Side-chain swaps in a minibinder against a Planotetraspora luciferase domain-containing protein

The target was a luciferase domain-containing protein from Planotetraspora, or possibly one domain of it. Its site was a mostly helical surface, where leucine, methionine and alanine side chains lay among charged residues, with a loop tryptophan nearby.

Target sequence: MSVSGIARQSMASRVLKQLETWPECRTGTAVCGSGAGVSVGARQILHLHTGNEAELWLTVPLIERMRPALESAQQVALEPHRDWIGIRLDTEDDADLLVALFSLAIRTHDEAEPEPEMSECLAG

The binder was a helical miniprotein of 68 residues that faced the site with its second and third helices.

Starting binder sequence: MKERLEKLKELIENNEIELEEADDTLIILLQEVIASDYPKADKGEYRNMAAQLADLVGEKTKEARANQ

Computed backbone of the complex, before any changes:
Amino acid sequence: MSVSGIARQSMASRVLKQLETWPECRTGTAVCGSGAGVSVGARQILHLHTGNEAELWLTVPLIERMRPALESAQQVALEPHRDWIGIRLDTEDDADLLVALFSLAIRTHDEAEPEPEMSECLAG
Amino acid sequence: MKERLEKLKELIENNEIELEEADDTLIILLQEVIASDYPKADKGEYRNMAAQLADLVGEKTKEARANQ
């Protein structure tokens, strides 16, 4: 039984389509195995999980700079000592926030030294 | 807030602001949009404008690096 005609588009799909238009972004499977990932250079810094949840590698310095604002946003999840943030994508406004933060993250990662090949978001 | 975001866009488009300064200004404005108690409809508009600016800064940064 096929149900393809009733599938709904997700906010994660909306973000992915937008970021695919950025020439330096490459999309693929998230290295954690859950959903899609977006890479810039050698780094996969955004994971778009099923269920309209995203994780973004924002770096510790950027998180600390923006912490009061990020803590005030209900859709944003922060964990102590982590350089990734979680963002629940319930609305298009949430997706726009993620895209804005992603652009800031790209610049921050450009200034950072290359990380070892790894790093996994912690799904869930 | 809308006028501040529009002014920043104009400065970037006209090359009247250094891209690093534009990036810092965008971070400040985005923090205010996130933290402030704007009506939901206005927050959506400002977030959309901020996303457009982030995209514009990214495009300008890529152009600058390709040129030197």
């Amino acid at each position: 039984m096929s149900v393809s005609g009733i599938a709904r588009q997700s906010m994660a799909s909306r973000v992915l389509k937008q970021l695919e238009t950025w020439p330096e972004c490459r999309t693929g499977t998230a290295v954690c195995g859950s959903g899609a990932g977006v890479s810039v250079g050698a780094r996969q810094i955004l994971h778009l999980h099923t269920g309209n949840e995203a994780e973004l590698w924002l770096t510790v310095p950027l998180i600390e700079r923006m912490r009061p604002a990020l803590e005030s946003a209900q859709q944003v999840a922060l964990e102590p000592h982590r350089d990734w943030i979680g963002i629940r994508l319930d609305t298009e406004d949430d997706a726009d926030l993620l895209v804005a933060l992603f652009s800031l993250a790209i610049r921050t990662h450009d200034e950072a030294e290359p990380e070892p090949e790894m790093s996994e978001c912690l799904a869930g | 807030m809308k006028e501040r975001l529009e002014k920043l866009k104009e400065l970037i488009e006209n090359n009247e602001i250094e891209l690093e300064e534009a990036d810092d200004t965008l971070i400040i404005l985005l923090q205010e949009v996130i933290a402030s108690d704007y009506p939901k409809a206005d927050k959506g508009e400002y977030r959309n404008m901020a996303a457009q600016l982030a995209d514009l800064v990214g495009e300008k940064t890529k152009e600058a690096r390709a040129n030197q």

Every structure and every effect on binding described here came from calculation, not measurement. Each variant was built on the current lead, the best design up to that point, and compared with it.

The first variant had lysine in place of Ile34, in helix 2, and asparagine in place of Gly44, in helix 3. It underperformed in silico and was dropped. Ile34 had rested against target Ala69 and Leu97, while Gly44 had only grazed target Asp93 and Asp96. A charge on that nonpolar patch may have been costly, but the variant could not be placed reliably, and neither swap was tested alone.

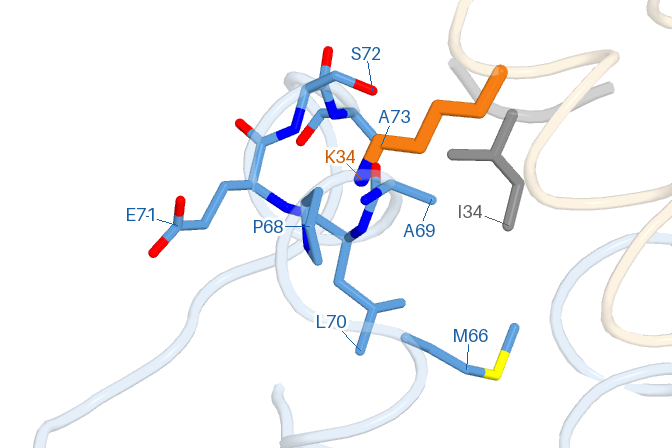
Lysine (orange) in place of Ile34 (gray), overlaid on the earlier pose near target Met66, Ala69 and Leu70 (blue). Dashes in these pictures mark polar contacts in a single prediction; the discussion ignores those that don't recur across predictions.

Aspartate in place of Ile28, in helix 2, together with phenylalanine in place of Ala54, in helix 3, increased predicted affinity. Ile28 had lacked a steady partner, whereas Asp28 formed a salt bridge with target Arg65. Ala54 had touched target Ala100 and made a backbone hydrogen bond to Ser103; the larger ring lay against target Ser103, Leu104 and Arg107. Elsewhere, binder Lys40 replaced Arg47 against target Asp93, and Arg47 lost its bridge to target Asp94. Either the new charge pair or the broader packing could explain the gain, and both swaps entered the current lead.

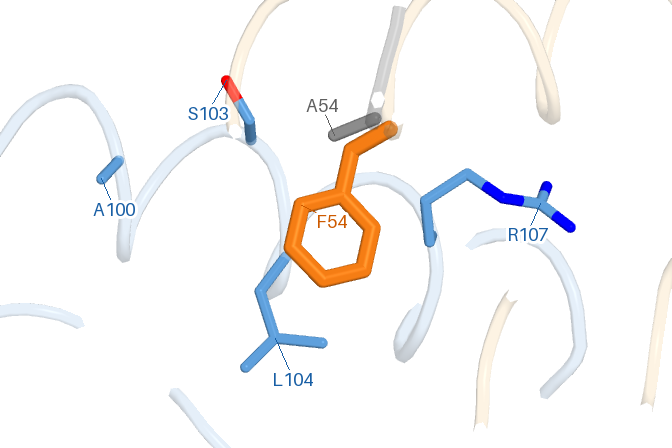
Phenylalanine in place of Ala54 near target Ser103, Leu104 and Arg107, with the old binder overlaid on the new pose.

Valine in place of Ile27, in helix 2, gave a poorer predicted binder. Isoleucine had nestled among target Leu62, Arg65, Met66 and Leu104. Valine is one carbon smaller and probably filled that space less well, although no dependable pose was available to show it.

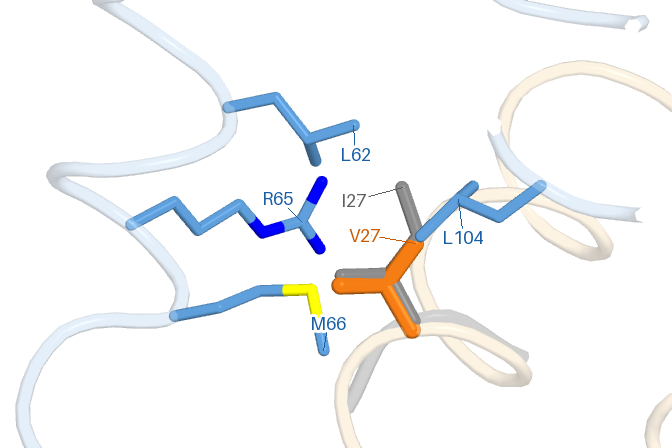
Valine in place of Ile27, with target Leu62, Arg65, Met66 and Leu104.

With tyrosine in place of Asp23, in helix 2, and leucine in place of Phe54, predicted affinity was essentially unchanged. Asp23 had paired with target Arg107 but sat near the like-charged Glu111. Tyrosine instead lay against target Leu104 and Arg107 and hydrogen-bonded to Thr108 and the Leu104 backbone. Leu54 still met target Ser103 and Leu104, and made a backbone hydrogen bond with Arg107. The swaps may have been neutral or may have offset each other; neither was kept.

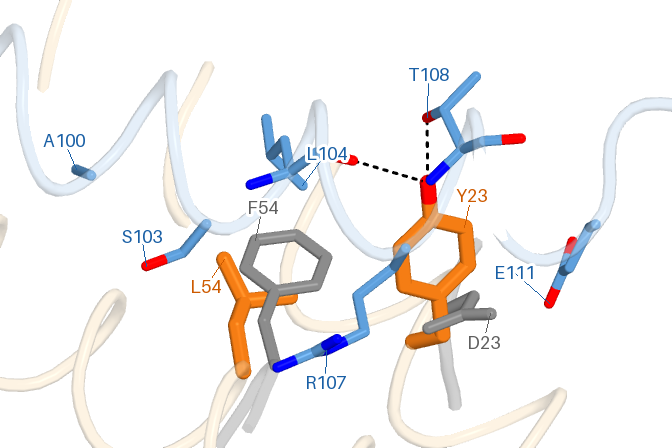
Leucine in place of Phe54 and tyrosine in place of Asp23, with target Leu104, Arg107 and Thr108.

The next variant combined tyrosine in place of Gln31, in helix 2, with lysine in place of the binder's Arg65, in helix 3. It was disfavored by the calculation. Gln31 had leaned on target Met66 and Ala69, and binder Arg65 had formed a salt bridge with target Asp110. The bulky ring might have fitted poorly, but without a trustworthy pose the cause remained open.

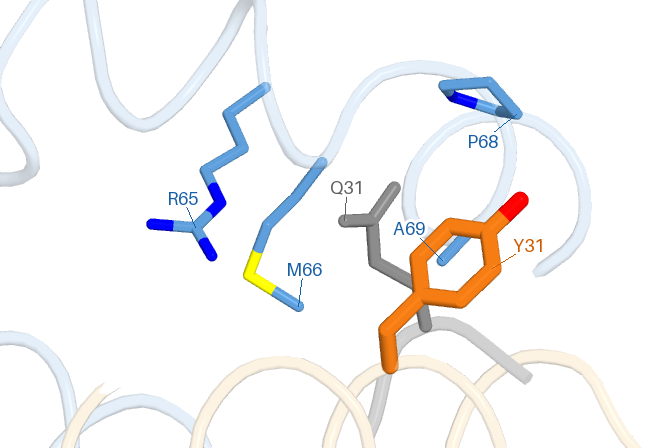
Tyrosine in place of Gln31, with target Met66 and Ala69.

Glutamine in place of Asp55, in helix 3, brought a predicted gain. In the current lead, aspartate had sat close to target Glu24, another negative charge. The neutral glutamine settled against target Trp22, and binder Arg47 gained contact with target Asp96. Relief of repulsion and added packing were the likely reasons, and Gln55 was carried forward.

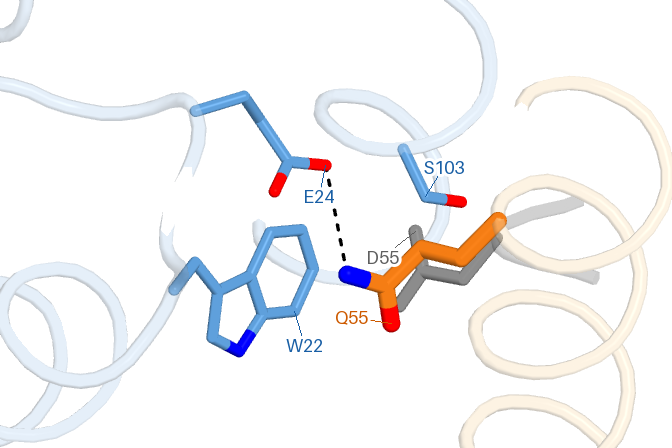
Glutamine in place of Asp55, with target Trp22 and Glu24.

With valine in place of Leu30, in helix 2, predicted affinity decreased sharply. Leucine had reached target Met66 and Ala100, whereas valine scarcely brushed Met66. Both side chains are nonpolar, so the position apparently needed reach as well as hydrophobicity.

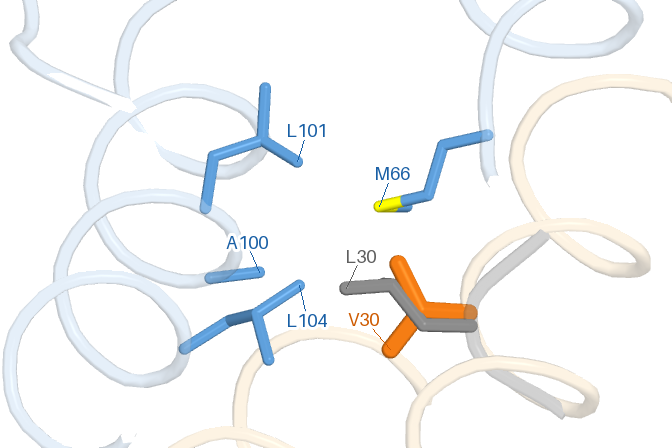
Valine in place of Leu30, with target Met66, Ala100 and Leu104.

Aspartate in place of Phe54, combined with tyrosine in place of Gln55, underperformed by a wide margin in silico. Asp54 kept the ring's neighbors and added hydrogen bonds to target Ser103 and the Leu104 backbone. Tyr55 touched target Pro23 as well as Trp22, while binder Glu59 came near the like-charged target Glu24. Stripping water from a carboxylate can cost more than its hydrogen bonds repay, which may have happened here, though the swaps were not separated.

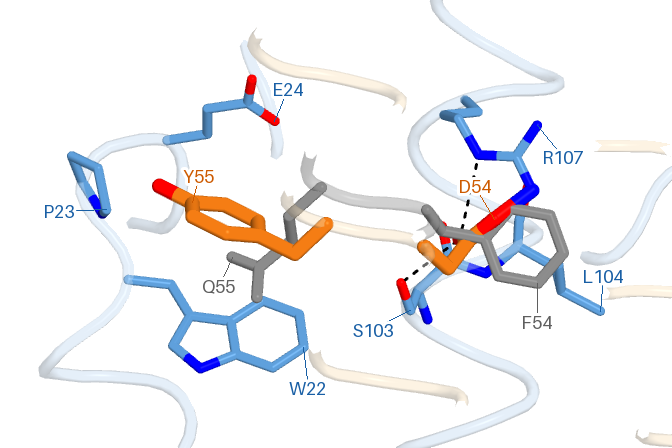
Aspartate in place of Phe54 and tyrosine in place of Gln55, with target Trp22, Ser103 and Leu104.

A variant with lysine in place of Asp28 and glutamate in place of Gln55 was a far poorer predicted binder. Position 28 lost its salt bridge, as lysine made only glancing contact with the positive target Arg65. Glu55 stayed against target Trp22 but restored a negative charge near target Glu24. Both swaps put like charges together, so either could have contributed.

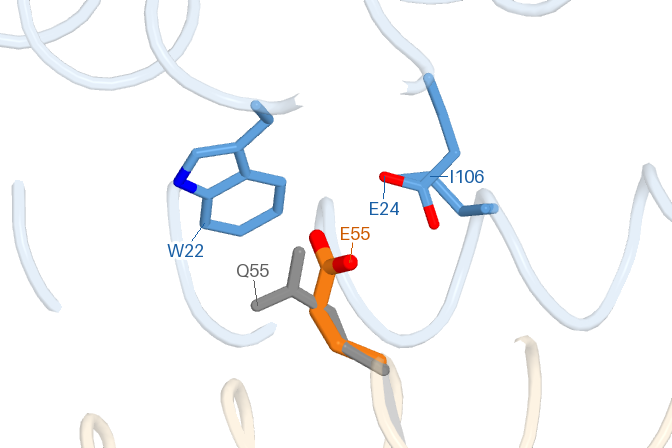
Glutamate in place of Gln55, with target Trp22 and Glu24.

Histidine in place of Phe54 produced a large predicted loss. Its ring still met target Ser103 and Leu104 but no longer lay against Arg107. New contacts from binder Ile27 and Leu30 to target leucines did not compensate. The smaller, more polar ring presumably covered this patch less well.

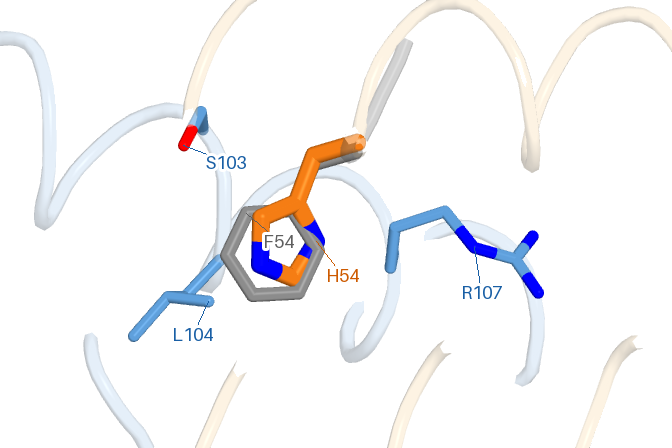
Histidine in place of Phe54, with target Ser103, Leu104 and Arg107.

Valine in place of Ala50, in helix 3, outperformed the current lead in silico and was kept. Both residues only skimmed target Ser103, so their own contacts did not explain the gain. Binder Ile27 picked up target Leu62, perhaps through a small shift in how the helices sat.

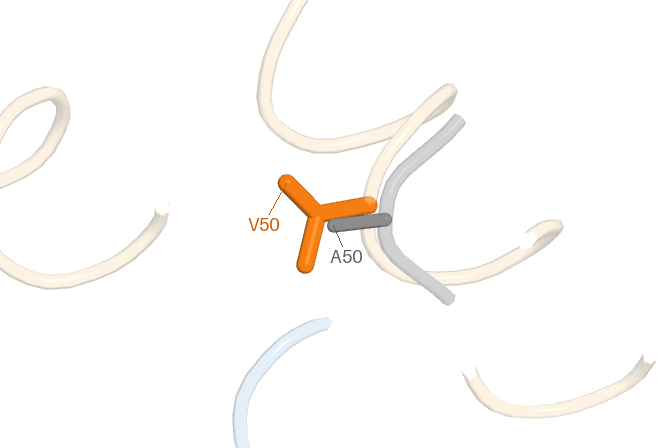
Valine in place of Ala50, with no target residue near enough to draw.

Leucine in place of the binder's Arg65 left predicted affinity about level and was not adopted. The salt bridge to target Asp110 vanished, and leucine found no lasting partner. A bridge that binder Arg47 had by then formed with target Asp93 also disappeared, suggesting that neither pair was essential.

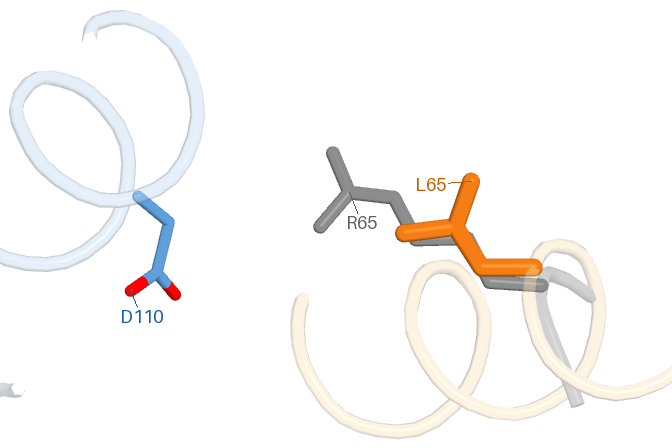
Leucine in place of binder Arg65, with target Asp110.

The calculation disfavored isoleucine in place of Thr61, in helix 3.

Threonine had hydrogen-bonded to target Arg107, whereas isoleucine, which has no hydroxyl group, hardly reached target Arg107 or Asp110. Binder Arg47 again lost its bridge to target Asp93, but that had been tolerated in the previous variant, leaving the missing hydrogen bond as the likelier cause.

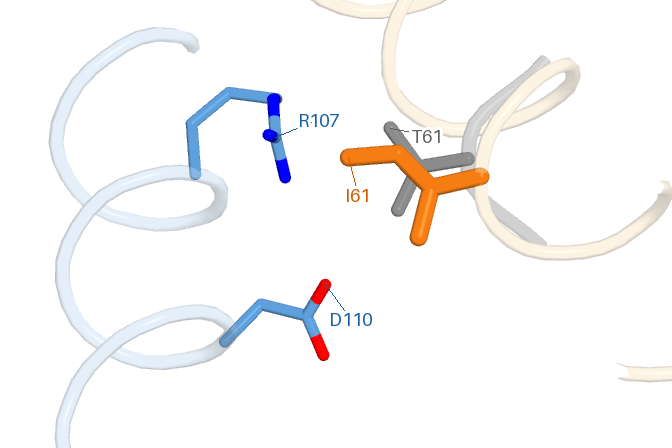
Isoleucine in place of Thr61, with target Arg107 and Asp110.

Tryptophan in place of Phe54 decreased predicted affinity. It lay against the same target residues, Ser103, Leu104 and Arg107, while binder Ile27 lost touch with target Leu62. The larger ring may have disturbed the fit, although its own contacts offered no explanation.

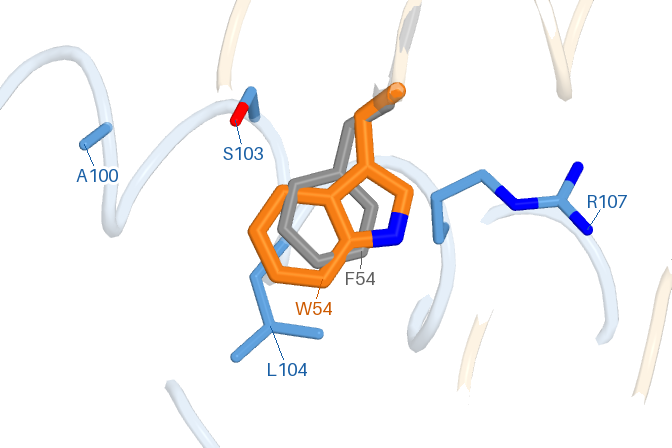
Tryptophan in place of Phe54, with target Ser103, Leu104 and Arg107.

Isoleucine in place of Phe54, with methionine in place of Val57 a turn further along helix 3, was strongly disfavored by the calculation. Ile54 retained the ring's partners. Met57 gained packing and a backbone hydrogen bond with target Arg107, which valine had only grazed, and binder Ile27 lost target Leu62. These contacts hardly accounted for so large a loss. Isoleucine branches close to the backbone and may have been the wrong shape, but methionine could have shared the blame.

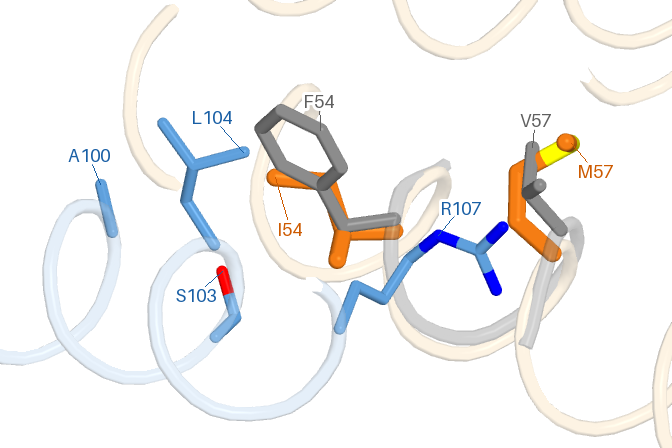
Isoleucine in place of Phe54 and methionine in place of Val57, with target Ser103, Leu104 and Arg107.

Tyrosine in place of Arg47, in helix 3, made a better predicted binder, which became the current lead. Arginine had bridged to target Asp93 and stretched along Asp96, Leu97 and Ala100. Tyrosine kept only target Asp96 and Leu97; binder Ala51 gained target Val99, and Ile27 lost target Leu62. A stiffer, uncharged ring may have suited this partly nonpolar surface better than a flexible, charged chain.

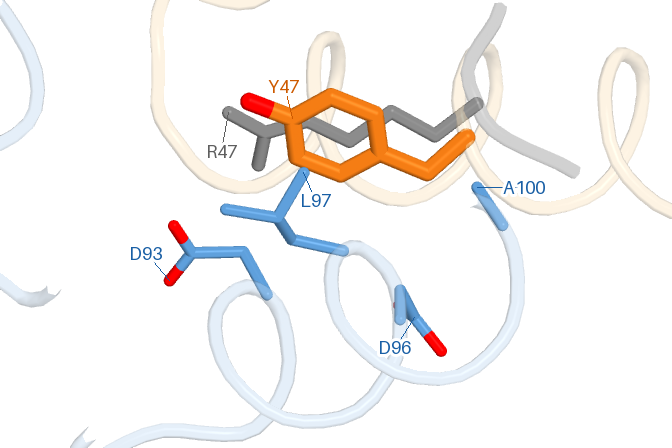
Tyrosine in place of Arg47, with target Asp93, Asp96 and Leu97.

Glutamate in place of Asp24, in helix 2, made no appreciable difference in silico, so aspartate stayed. The backbone hydrogen bond to target Arg65 persisted, but the salt bridge did not. Binder Asp28 may have been partner enough for that arginine.

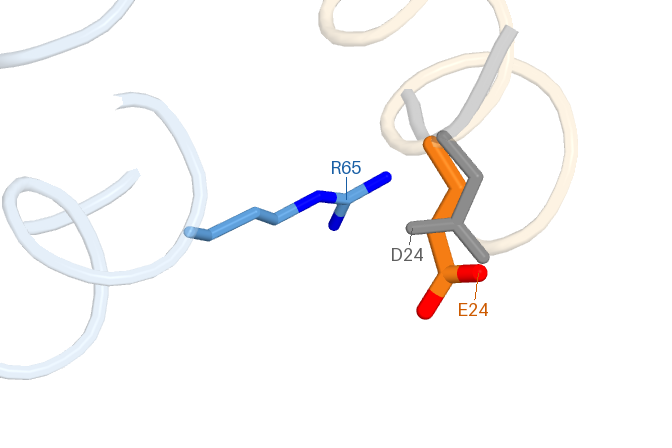
Glutamate in place of Asp24, with target Arg65.

Lysine in place of Arg4, in helix 1, gave neither a predicted gain nor a loss and was set aside. Neither side chain engaged the target steadily, and the swap preserved the positive charge.

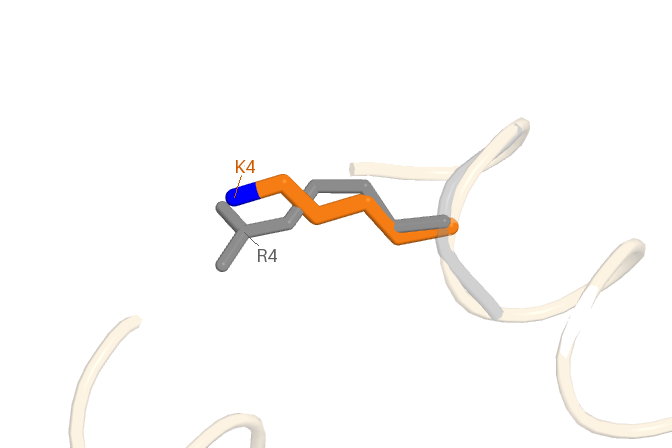
Lysine in place of Arg4, with no target residue near enough to draw.

The best design overall carried Asp28, Tyr47, Val50, Phe54 and Gln55. It far outperformed the starting design in silico, and its interface was predicted with confidence.

Final binder sequence: MKERLEKLKELIENNEIELEEADDTLIDLLQEVIASDYPKADKGEYYNMVAQLFQLVGEKTKEARANQ

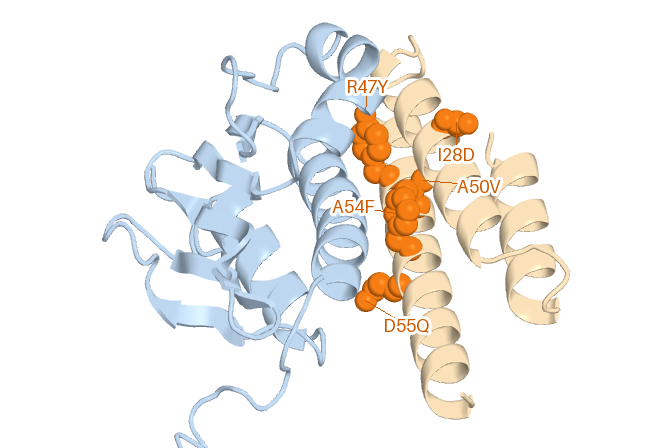
The final complex, with the target pale blue, the binder pale orange and the changed side chains as orange spheres.

Taken together, the predictions favored a nonpolar center with matched polar groups around it. On binder helix 2, Ile27, Leu30, Gln31 and Ile34 covered the patch around target Met66 and Ala69, with positions 27 and 30 preferring hydrophobic side chains longer than valine. The acidic binder residues Asp24 and Asp28 met target Arg65. On helix 3, the calculation favored tyrosine at 47 against target Asp96 and Leu97, valine at 50, neutral glutamine at 55 beside target Trp22, and a hydrogen-bonding threonine at 61 for target Arg107. At 54, phenylalanine was preferred to histidine or tryptophan, and leucine was tolerated alongside Tyr23.

The predictions argued against shortening binder residues 27 and 30, putting a polar side chain at 54, or setting like charges beside target Glu24 and, less certainly, target Arg65. Shape and chemistry appeared to matter more than added contacts, since some salt bridges were dispensable and some variants with new hydrogen bonds were much poorer predicted binders.